# Reading a minibinder interface, substitution by substitution

The surface that this binder covers is made mostly of loops and neighbouring strands, with exposed tyrosines, several serines and a scattering of acidic side chains. It belongs to a DUF7448 domain-containing protein, and the sequence shown may be just one domain of it.

Target: MGNITFETLLGLTIARITGLEVGSDDVVLLTECGRTFRMHHYRDCCEDVHLADITGDVADLIGSPILRAEEATSDASADVSDSSGTWTFYKLATRKGYVDIRWLGESNGYYSEAVDFEEVK

Starting binder, a 71-residue minibinder: NRRLRRRRNARRRVILHPMLALAQLRLVLAKDRYQRTGDPADREAWLRAKQRQHEVKRFVRGELAEIEAQQ

Co-folded model of the target and the binder:
């Protein structure tokens, strides 16, 4: 499969971020070298996947190379009113600091609630 | 409205792709089994089927995007 992972961001310098806010369902990262990346979810049907929490100073991610880019998931089914839920955790760090980002996905259990990370263009 | 129709049609192509249809069927069966049994092993199978369905969907989307880029 032609895949990138969240670790593709390692060593890149982010110039601009849009949509990185609680409640967002579409976050775009523009690098200084002109590459564009997205965090979002391609819906199958009825699931809801959105950015739930941000910890850290987002400005620390801008203008310095990414030193950590980590993704993890855990089950969130006990935390949601629907029958199925997934937490997706991202950690990004530069020499200036780190930012933790948490997404919540919810569904009836017949669809993935994972975050799609991809390179655009 | 043409743009909305194109997005709807592209999503239908992904949903109807044979690989994704099979992964989706397996996910449905795994969820239904876990719902009947409550067994921890069945829960793990369900969660793995969710992950697999997502991976297959990502693969199918990539294939269709390559075909569209050639046109």
């Amino acid at each position: 499969m032609g895949n990138i992972t969240f670790e593709t961001l390692l060593g890149l310098t982010i110039a601009r971020i849009t949509g990185l806010e609680v409640g967002s369902d579409d976050v775009v990262l523009l690098t200084e070298c002109g590459r564009t990346f997205r965090m979002h979810h391609y819906r199958d049907c009825c699931e809801d996947v959105h950015l739930a929490d941000i910890t850290g100073d987002v400005a620390d991610l801008i203008g310095s190379p990414i030193l950590r880019a980590e993704e993890a998931t855990s089950d969130a089914s006990a935390d949601v009113s629907d029958s199925s839920g997934t937490w997706t955790f991202y950690k990004l760090a530069t020499r200036k600091g780190y930012v933790d980002i948490r997404w919540l996905g919810e569904s009836n259990g017949y669809y993935s609630e994972a975050v799609d990370f991809e390179e655009v263009k | 409205n043409r743009r909305l129709r194109r997005r709807r049609n592209a999503r239908r192509r992904v949903i109807l792709h044979p690989m994704l249809a099979l992964a989706q069927l397996r996910l449905v069966l795994a969820k239904d089994r876990y719902q009947r049994t409550g067994d921890p092993a069945d829960r793990e199978a369900w969660l793995r089927a969710k992950q697999r369905q997502h991976e297959v969907k990502r693969f199918v989307r990539g294939e269709l995007a390559e075909i569209e880029a050639q046109q």

All structures and binding effects here come from computation, and none is an experimental finding.

At the start, the binder's second helix lies against the target's Tyr110 and Tyr111. Its third helix runs past the target's Asp75, Ser84 and Glu113 toward Tyr42, Asp44 and the N-terminus. Each step alters the working design, meaning the best so far, and is compared with it. Substitutions are always in the binder.

## 1. Asp32 to Asn and Lys50 to His

Changing Asp32 to Asn and Lys50 to His probably gives a much worse binder. The model cannot place it reliably on the target. Asp32 originally hydrogen-bonds to and rests against the target's Tyr110, while Lys50 hydrogen-bonds to Ser84 and forms a salt bridge with Glu113. Asparagine lacks aspartate's charge, and histidine is shorter than lysine and usually neutral, so either could be responsible. The starting design stays.

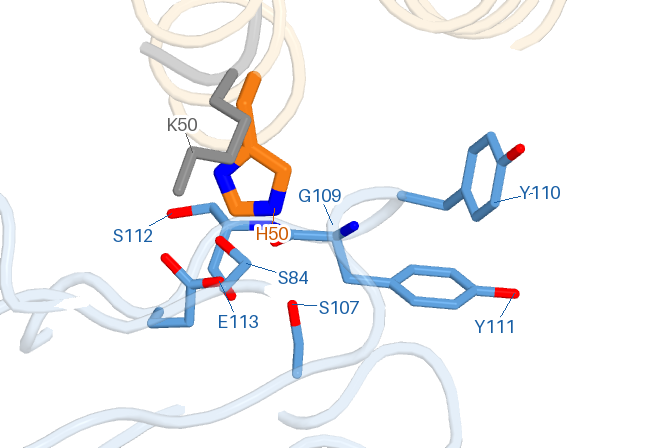
Lys50 to His, with the variant laid onto the earlier pose, showing the old side chain in gray, the new in orange and target residues, including Ser84 and Glu113, in blue. In every panel, a dashed line is a polar contact in that particular model; the description keeps to bonds found in a majority of the models.

## 2. Leu27 to Met and Asp32 to Val

According to the structural model, Leu27 to Met with Asp32 to Val greatly decreases binding. No dependable pose emerges, and the pair is dropped. Leu27 normally sits against the target's Tyr110 and Tyr111. Methionine is also hydrophobic but more flexible, and valine cannot reproduce Asp32's hydrogen bond to Tyr110. Both changes touch the same tyrosine, and their effects cannot be separated.

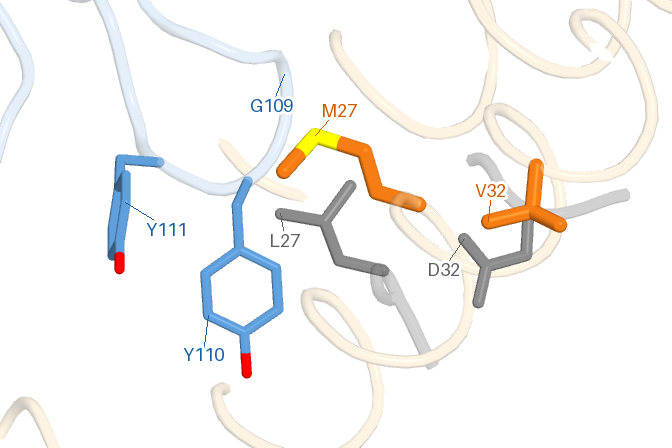
Leu27 to Met and Asp32 to Val beside the target's Gly109, Tyr110 and Tyr111.

## 3. Lys57 to Tyr

Here Lys57 to Tyr sharply lowers predicted binding. On the third helix, Lys57 lies along the target's Asp44, forms a salt bridge with it and hydrogen-bonds to the backbone of Tyr42. With tyrosine, the binder's position becomes uncertain. A bulky neutral ring is presumably a poor replacement for a flexible positive side chain beside a carboxylate. Lysine stays.

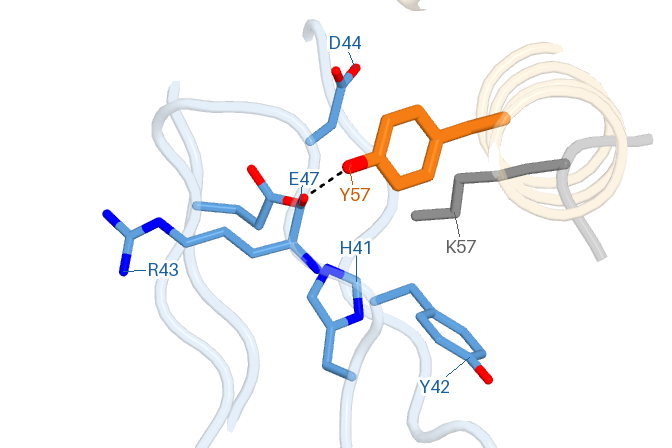
Lys57 to Tyr near the target's Tyr42, Arg43 and Asp44.

## 4. Lys31 to Phe

The Lys31 to Phe variant looks, in the model, like a better binder than the working design. Lys31, on the second helix, hydrogen-bonds to the target's Ser83 and touches Tyr110. Phenylalanine gives up that bond but lies across Asn108, Gly109 and Tyr110. Glycine leaves the loop's backbone exposed, and covering it with a flat ring plausibly outweighs a polar bond that competes with water. Phe31 enters the working design.

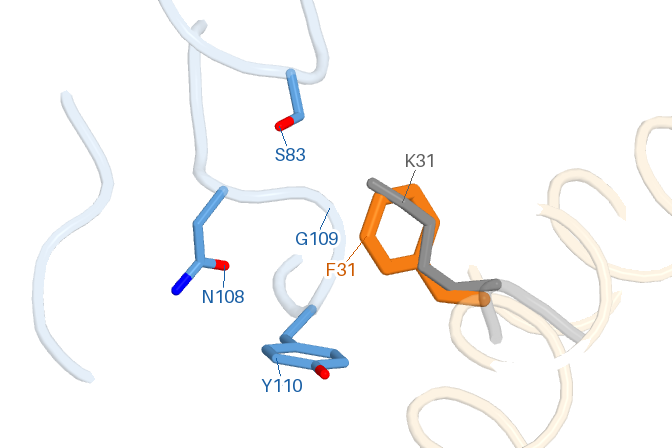
Lys31 to Phe with the target's Ser83, Asn108, Gly109 and Tyr110.

## 5. Leu27 to Gln and Arg36 to Ala

For Leu27 to Gln with Arg36 to Ala, the predicted outcome is a large loss of affinity. The model finds no convincing placement. Glutamine puts a polar amide where leucine meets the target's Tyr110 and Tyr111, which makes it the natural suspect. Arg36, further along the second helix, has no steady target contact, but an indirect role cannot be excluded. Neither substitution is kept.

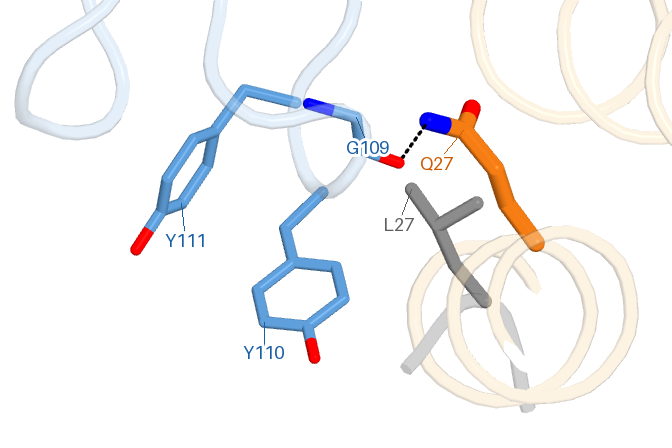
Leu27 to Gln beside the target's Gly109, Tyr110 and Tyr111.

## 6. Leu27 to Gln and Gln53 to Lys

Pairing Leu27 to Gln with Gln53 to Lys probably makes a much worse binder. Gln27 still meets the target's Tyr110 and Tyr111 and adds hydrogen bonds to the backbone of Gly109 and Tyr111. On the third helix, Gln53 only grazes the target's Asp44 and Ser112, whereas Lys53 forms a salt bridge with Asp44. However, the pose shifts, and the binder's His54 loses its hydrogen bond to Asp116. New polar contacts need not improve the overall fit, and the pair is set aside.

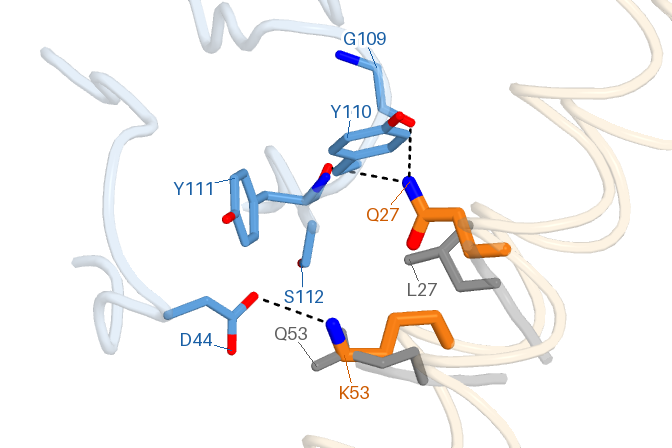
Leu27 to Gln and Gln53 to Lys with the target's Asp44, Tyr110, Tyr111 and Ser112.

## 7. Leu20 to Ala and Ala45 to Arg

According to the structural model, Leu20 to Ala with Ala45 to Arg increases binding. These positions, on the second and third helices respectively, make no steady target contact before or after. Elsewhere, the binder's Gln24 now rests on Tyr111, Gln53 hydrogen-bonds to Asp44 and Arg61 forms a salt bridge with Asp116, while His54 loses its hydrogen bonds to Ser112 and Asp116. The helices may settle a little differently, but the contacts do not reveal which substitution helps. Both join Phe31 in the working design.

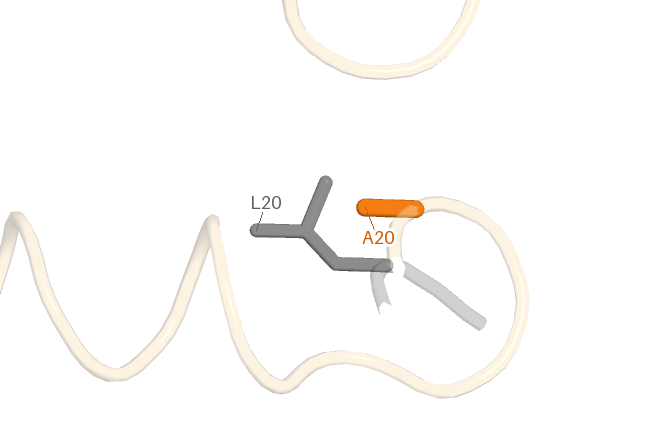
Leu20 to Ala, with no target residue near enough to be drawn.

## 8. Arg58 to Lys

Here Arg58 to Lys keeps predicted binding about steady. Both side chains hydrogen-bond from the third helix to the backbone of the target's Ile4. A long, positive hydrogen-bond donor seems sufficient, whichever group it ends in. With no clear gain, the working design retains arginine.

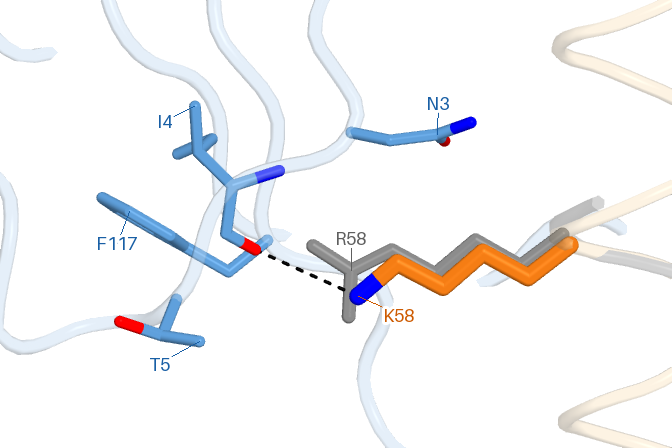
Arg58 to Lys near the target's Asn3, Ile4 and Thr5.

## 9. Val28 to Ala and Arg58 to Glu

The variant with Val28 to Ala and Arg58 to Glu looks like a far worse binder than the working design in the prediction. Its pose is unresolved, and it is discarded. Alanine offers less surface where Val28 touches the target's Tyr110. Glutamate cannot donate Arg58's hydrogen bond to the Ile4 backbone, and it brings negative charge to an acidic target. Either change, or both, could explain the loss.

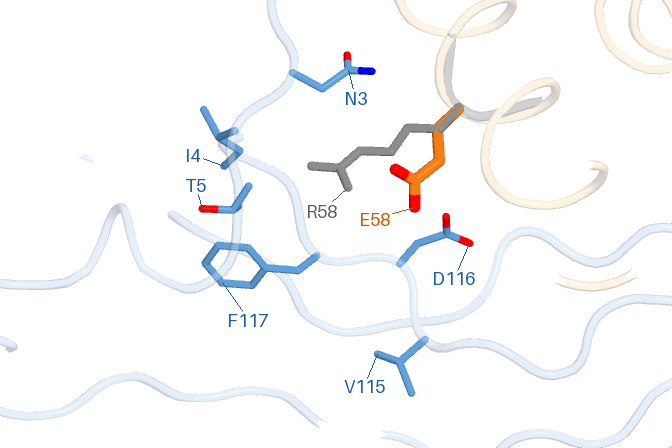
Arg58 to Glu, with the variant laid onto the earlier pose, near the target's Asn3, Ile4 and Asp116.

## 10. His54 to Trp

For His54 to Trp, the model predicts a large loss of affinity. His54 fits against the target's Ala114 and Asp116, but tryptophan finds no lasting contact. The pose shifts, separating the binder's Leu47 from Asp75 and breaking Arg61's salt bridge with Asp116. The larger ring probably does not fit this part of the interface, so histidine stays.

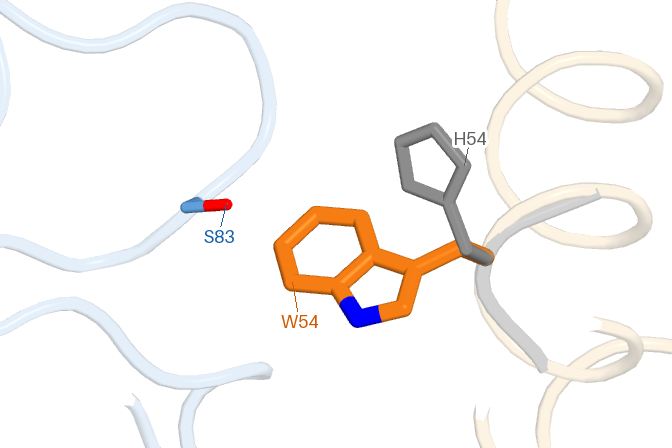
His54 to Trp, with the old binder laid onto the new pose and the target's Ser83 drawn.

## 11. Gln53 to Arg

Changing Gln53 to Arg probably gives a worse binder. Glutamine's hydrogen bond to the target's Asp44 becomes a salt bridge, but the binder's Gln24 loses contact with Tyr111. Asp44 already pairs with the binder's Lys57, so another positive charge may add little while disturbing the fit. That reading is also consistent with Lys53 in step 6. Glutamine is retained.

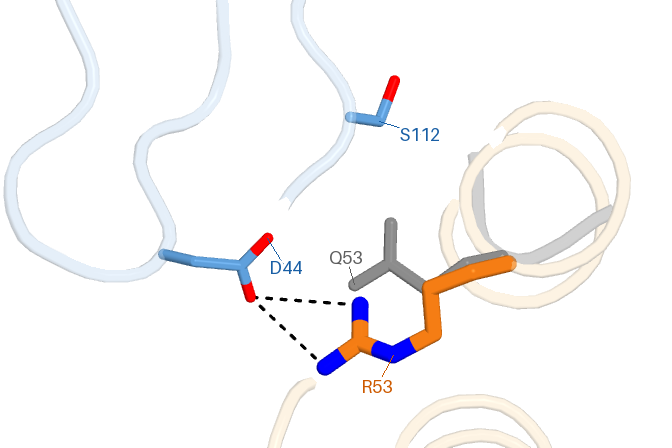
Gln53 to Arg beside the target's Asp44 and Ser112.

## 12. Lys57 to Ala

According to the structural model, Lys57 to Ala greatly decreases binding. Alanine is too short to reach the target's Asp44, so the packing and the salt bridge both disappear. The binder's Gln24 also leaves Tyr111, although His54 regains its hydrogen bond to Asp116. Since a large and a small neutral replacement both fare badly, lysine's charge and reach are probably what matter. It stays.

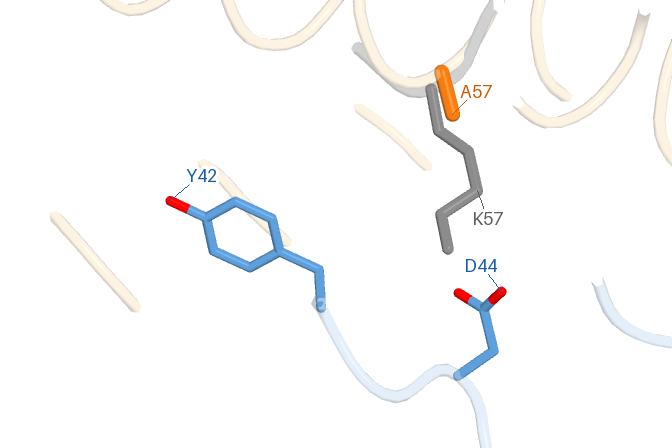
Lys57 to Ala near the target's Tyr42 and Asp44.

## 13. Leu27 to Phe and Phe31 to Ala

Here Leu27 to Phe with Phe31 to Ala steeply lowers predicted binding. No trustworthy pose remains. In effect, the ring moves one turn along the helix. It may crowd the target's Tyr110 and Tyr111, where leucine fits, while alanine would leave Gly109 uncovered. The two effects cannot be told apart, and the working design is unchanged.

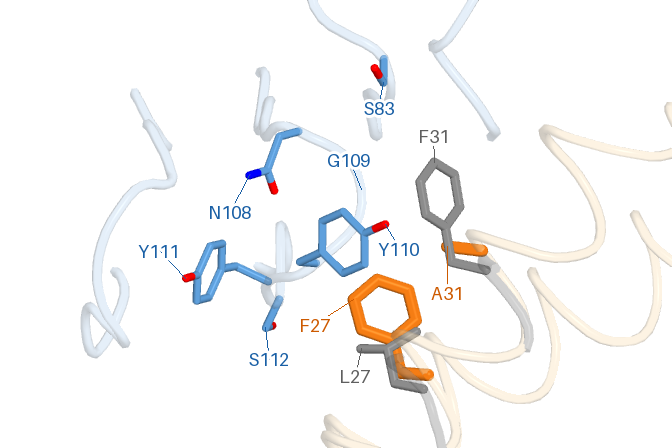
Leu27 to Phe and Phe31 to Ala along the target's loop from Asn108 to Ser112.

## 14. Ile15 to Tyr and Val28 to Leu

The variant with Ile15 to Tyr and Val28 to Leu looks, by prediction, like a much worse binder than the working design. Ile15, on the first helix, only brushes the target's Asp44, whereas tyrosine presses against it and forms a hydrogen bond. Leu28 touches Tyr110 as valine does, and the binder's Phe31 gains contact with Asn108. These contacts do not explain the loss. Neither substitution is carried forward.

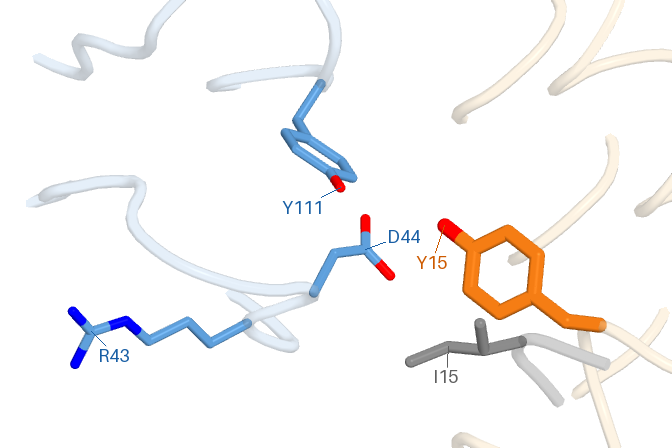
Ile15 to Tyr with the target's Arg43, Asp44 and Tyr111.

## 15. Phe31 to Val

For Phe31 to Val, the computed outcome is a large loss of affinity. Valine still touches the target's Tyr110 but no longer covers Gly109. The binder's Gln24 and Leu27 lose contact with Tyr111, and Asp32 stops packing against Tyr110. His54 recovers its hydrogen bonds to Ser112 and Asp116, apparently without making up the difference. Hydrophobicity alone seems insufficient at position 31, so the broad ring stays.

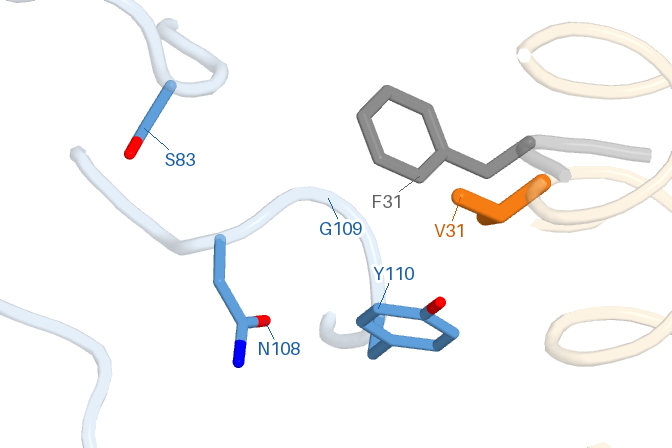
Phe31 to Val beside the target's Asn108, Gly109 and Tyr110.

## 16. Phe31 to Leu and Trp46 to Gln

Combining Phe31 to Leu with Trp46 to Gln probably yields a much worse binder. The model cannot settle on a pose. Phe31 covers the target's Gly109 and Tyr110, while Trp46, on the third helix, rests on Ser84 and hydrogen-bonds to the Gly109 backbone. Removing both rings likely leaves this loop poorly supported, though the share of each is unknown. The pair is dropped.

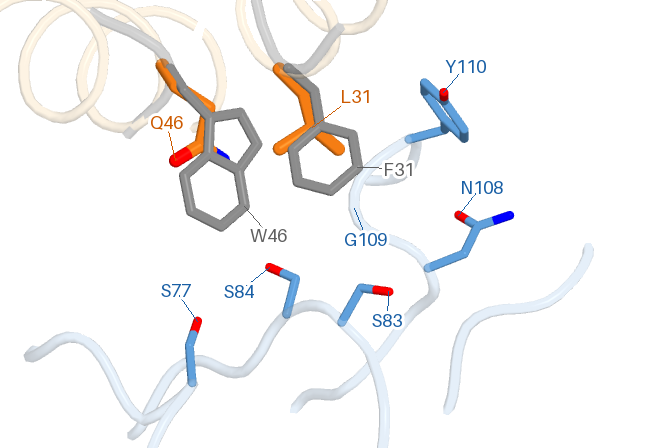
Phe31 to Leu and Trp46 to Gln with the target's Ser84, Gly109 and Tyr110.

## What this target wants from a binder

The best design is the one reached in step 7, carrying Leu20 to Ala, Lys31 to Phe and Ala45 to Arg. It is predicted to bind far better than the start, and its interface is modelled with confidence.

Final binder: NRRLRRRRNARRRVILHPMAALAQLRLVLAFDRYQRTGDPADRERWLRAKQRQHEVKRFVRGELAEIEAQQ

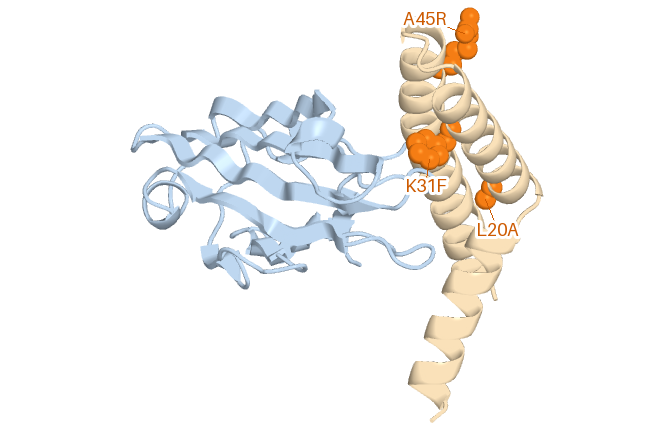
The whole final complex, with the target in pale blue, the binder in pale orange and the side chains that differ from the start as orange spheres.

The predictions favor close coverage of the target's loop from Gly109 to Tyr111. The clearest preference is for an aromatic ring at binder position 31. Around it sit aliphatic Leu27 and Val28, and the hydrogen-bonding side chains of Gln24, Asp32 and Trp46. These neighbours are worth keeping, although Gln24 is untested and the others are changed only in pairs.

Along the third helix, the predictions favor positive side chains that reach the target's acidic ones. The evidence is strongest for Lys57 against Asp44, and the final model also pairs the binder's Arg43 with Asp75, Lys50 with Glu113 and Arg61 with Asp116. Position 58 accepts arginine or lysine as a backbone hydrogen-bond donor, position 53 does best with neutral glutamine, and position 54 prefers compact histidine to tryptophan. Away from the interface, Ala20 and Arg45 are favored as a pair.

The predictions argue against shrinking the ring at 31, removing the charge at 57, adding bulk at 54 or placing another positive charge by the target's Asp44. A new hydrogen bond or salt bridge is best judged by what happens to the rest of the interface.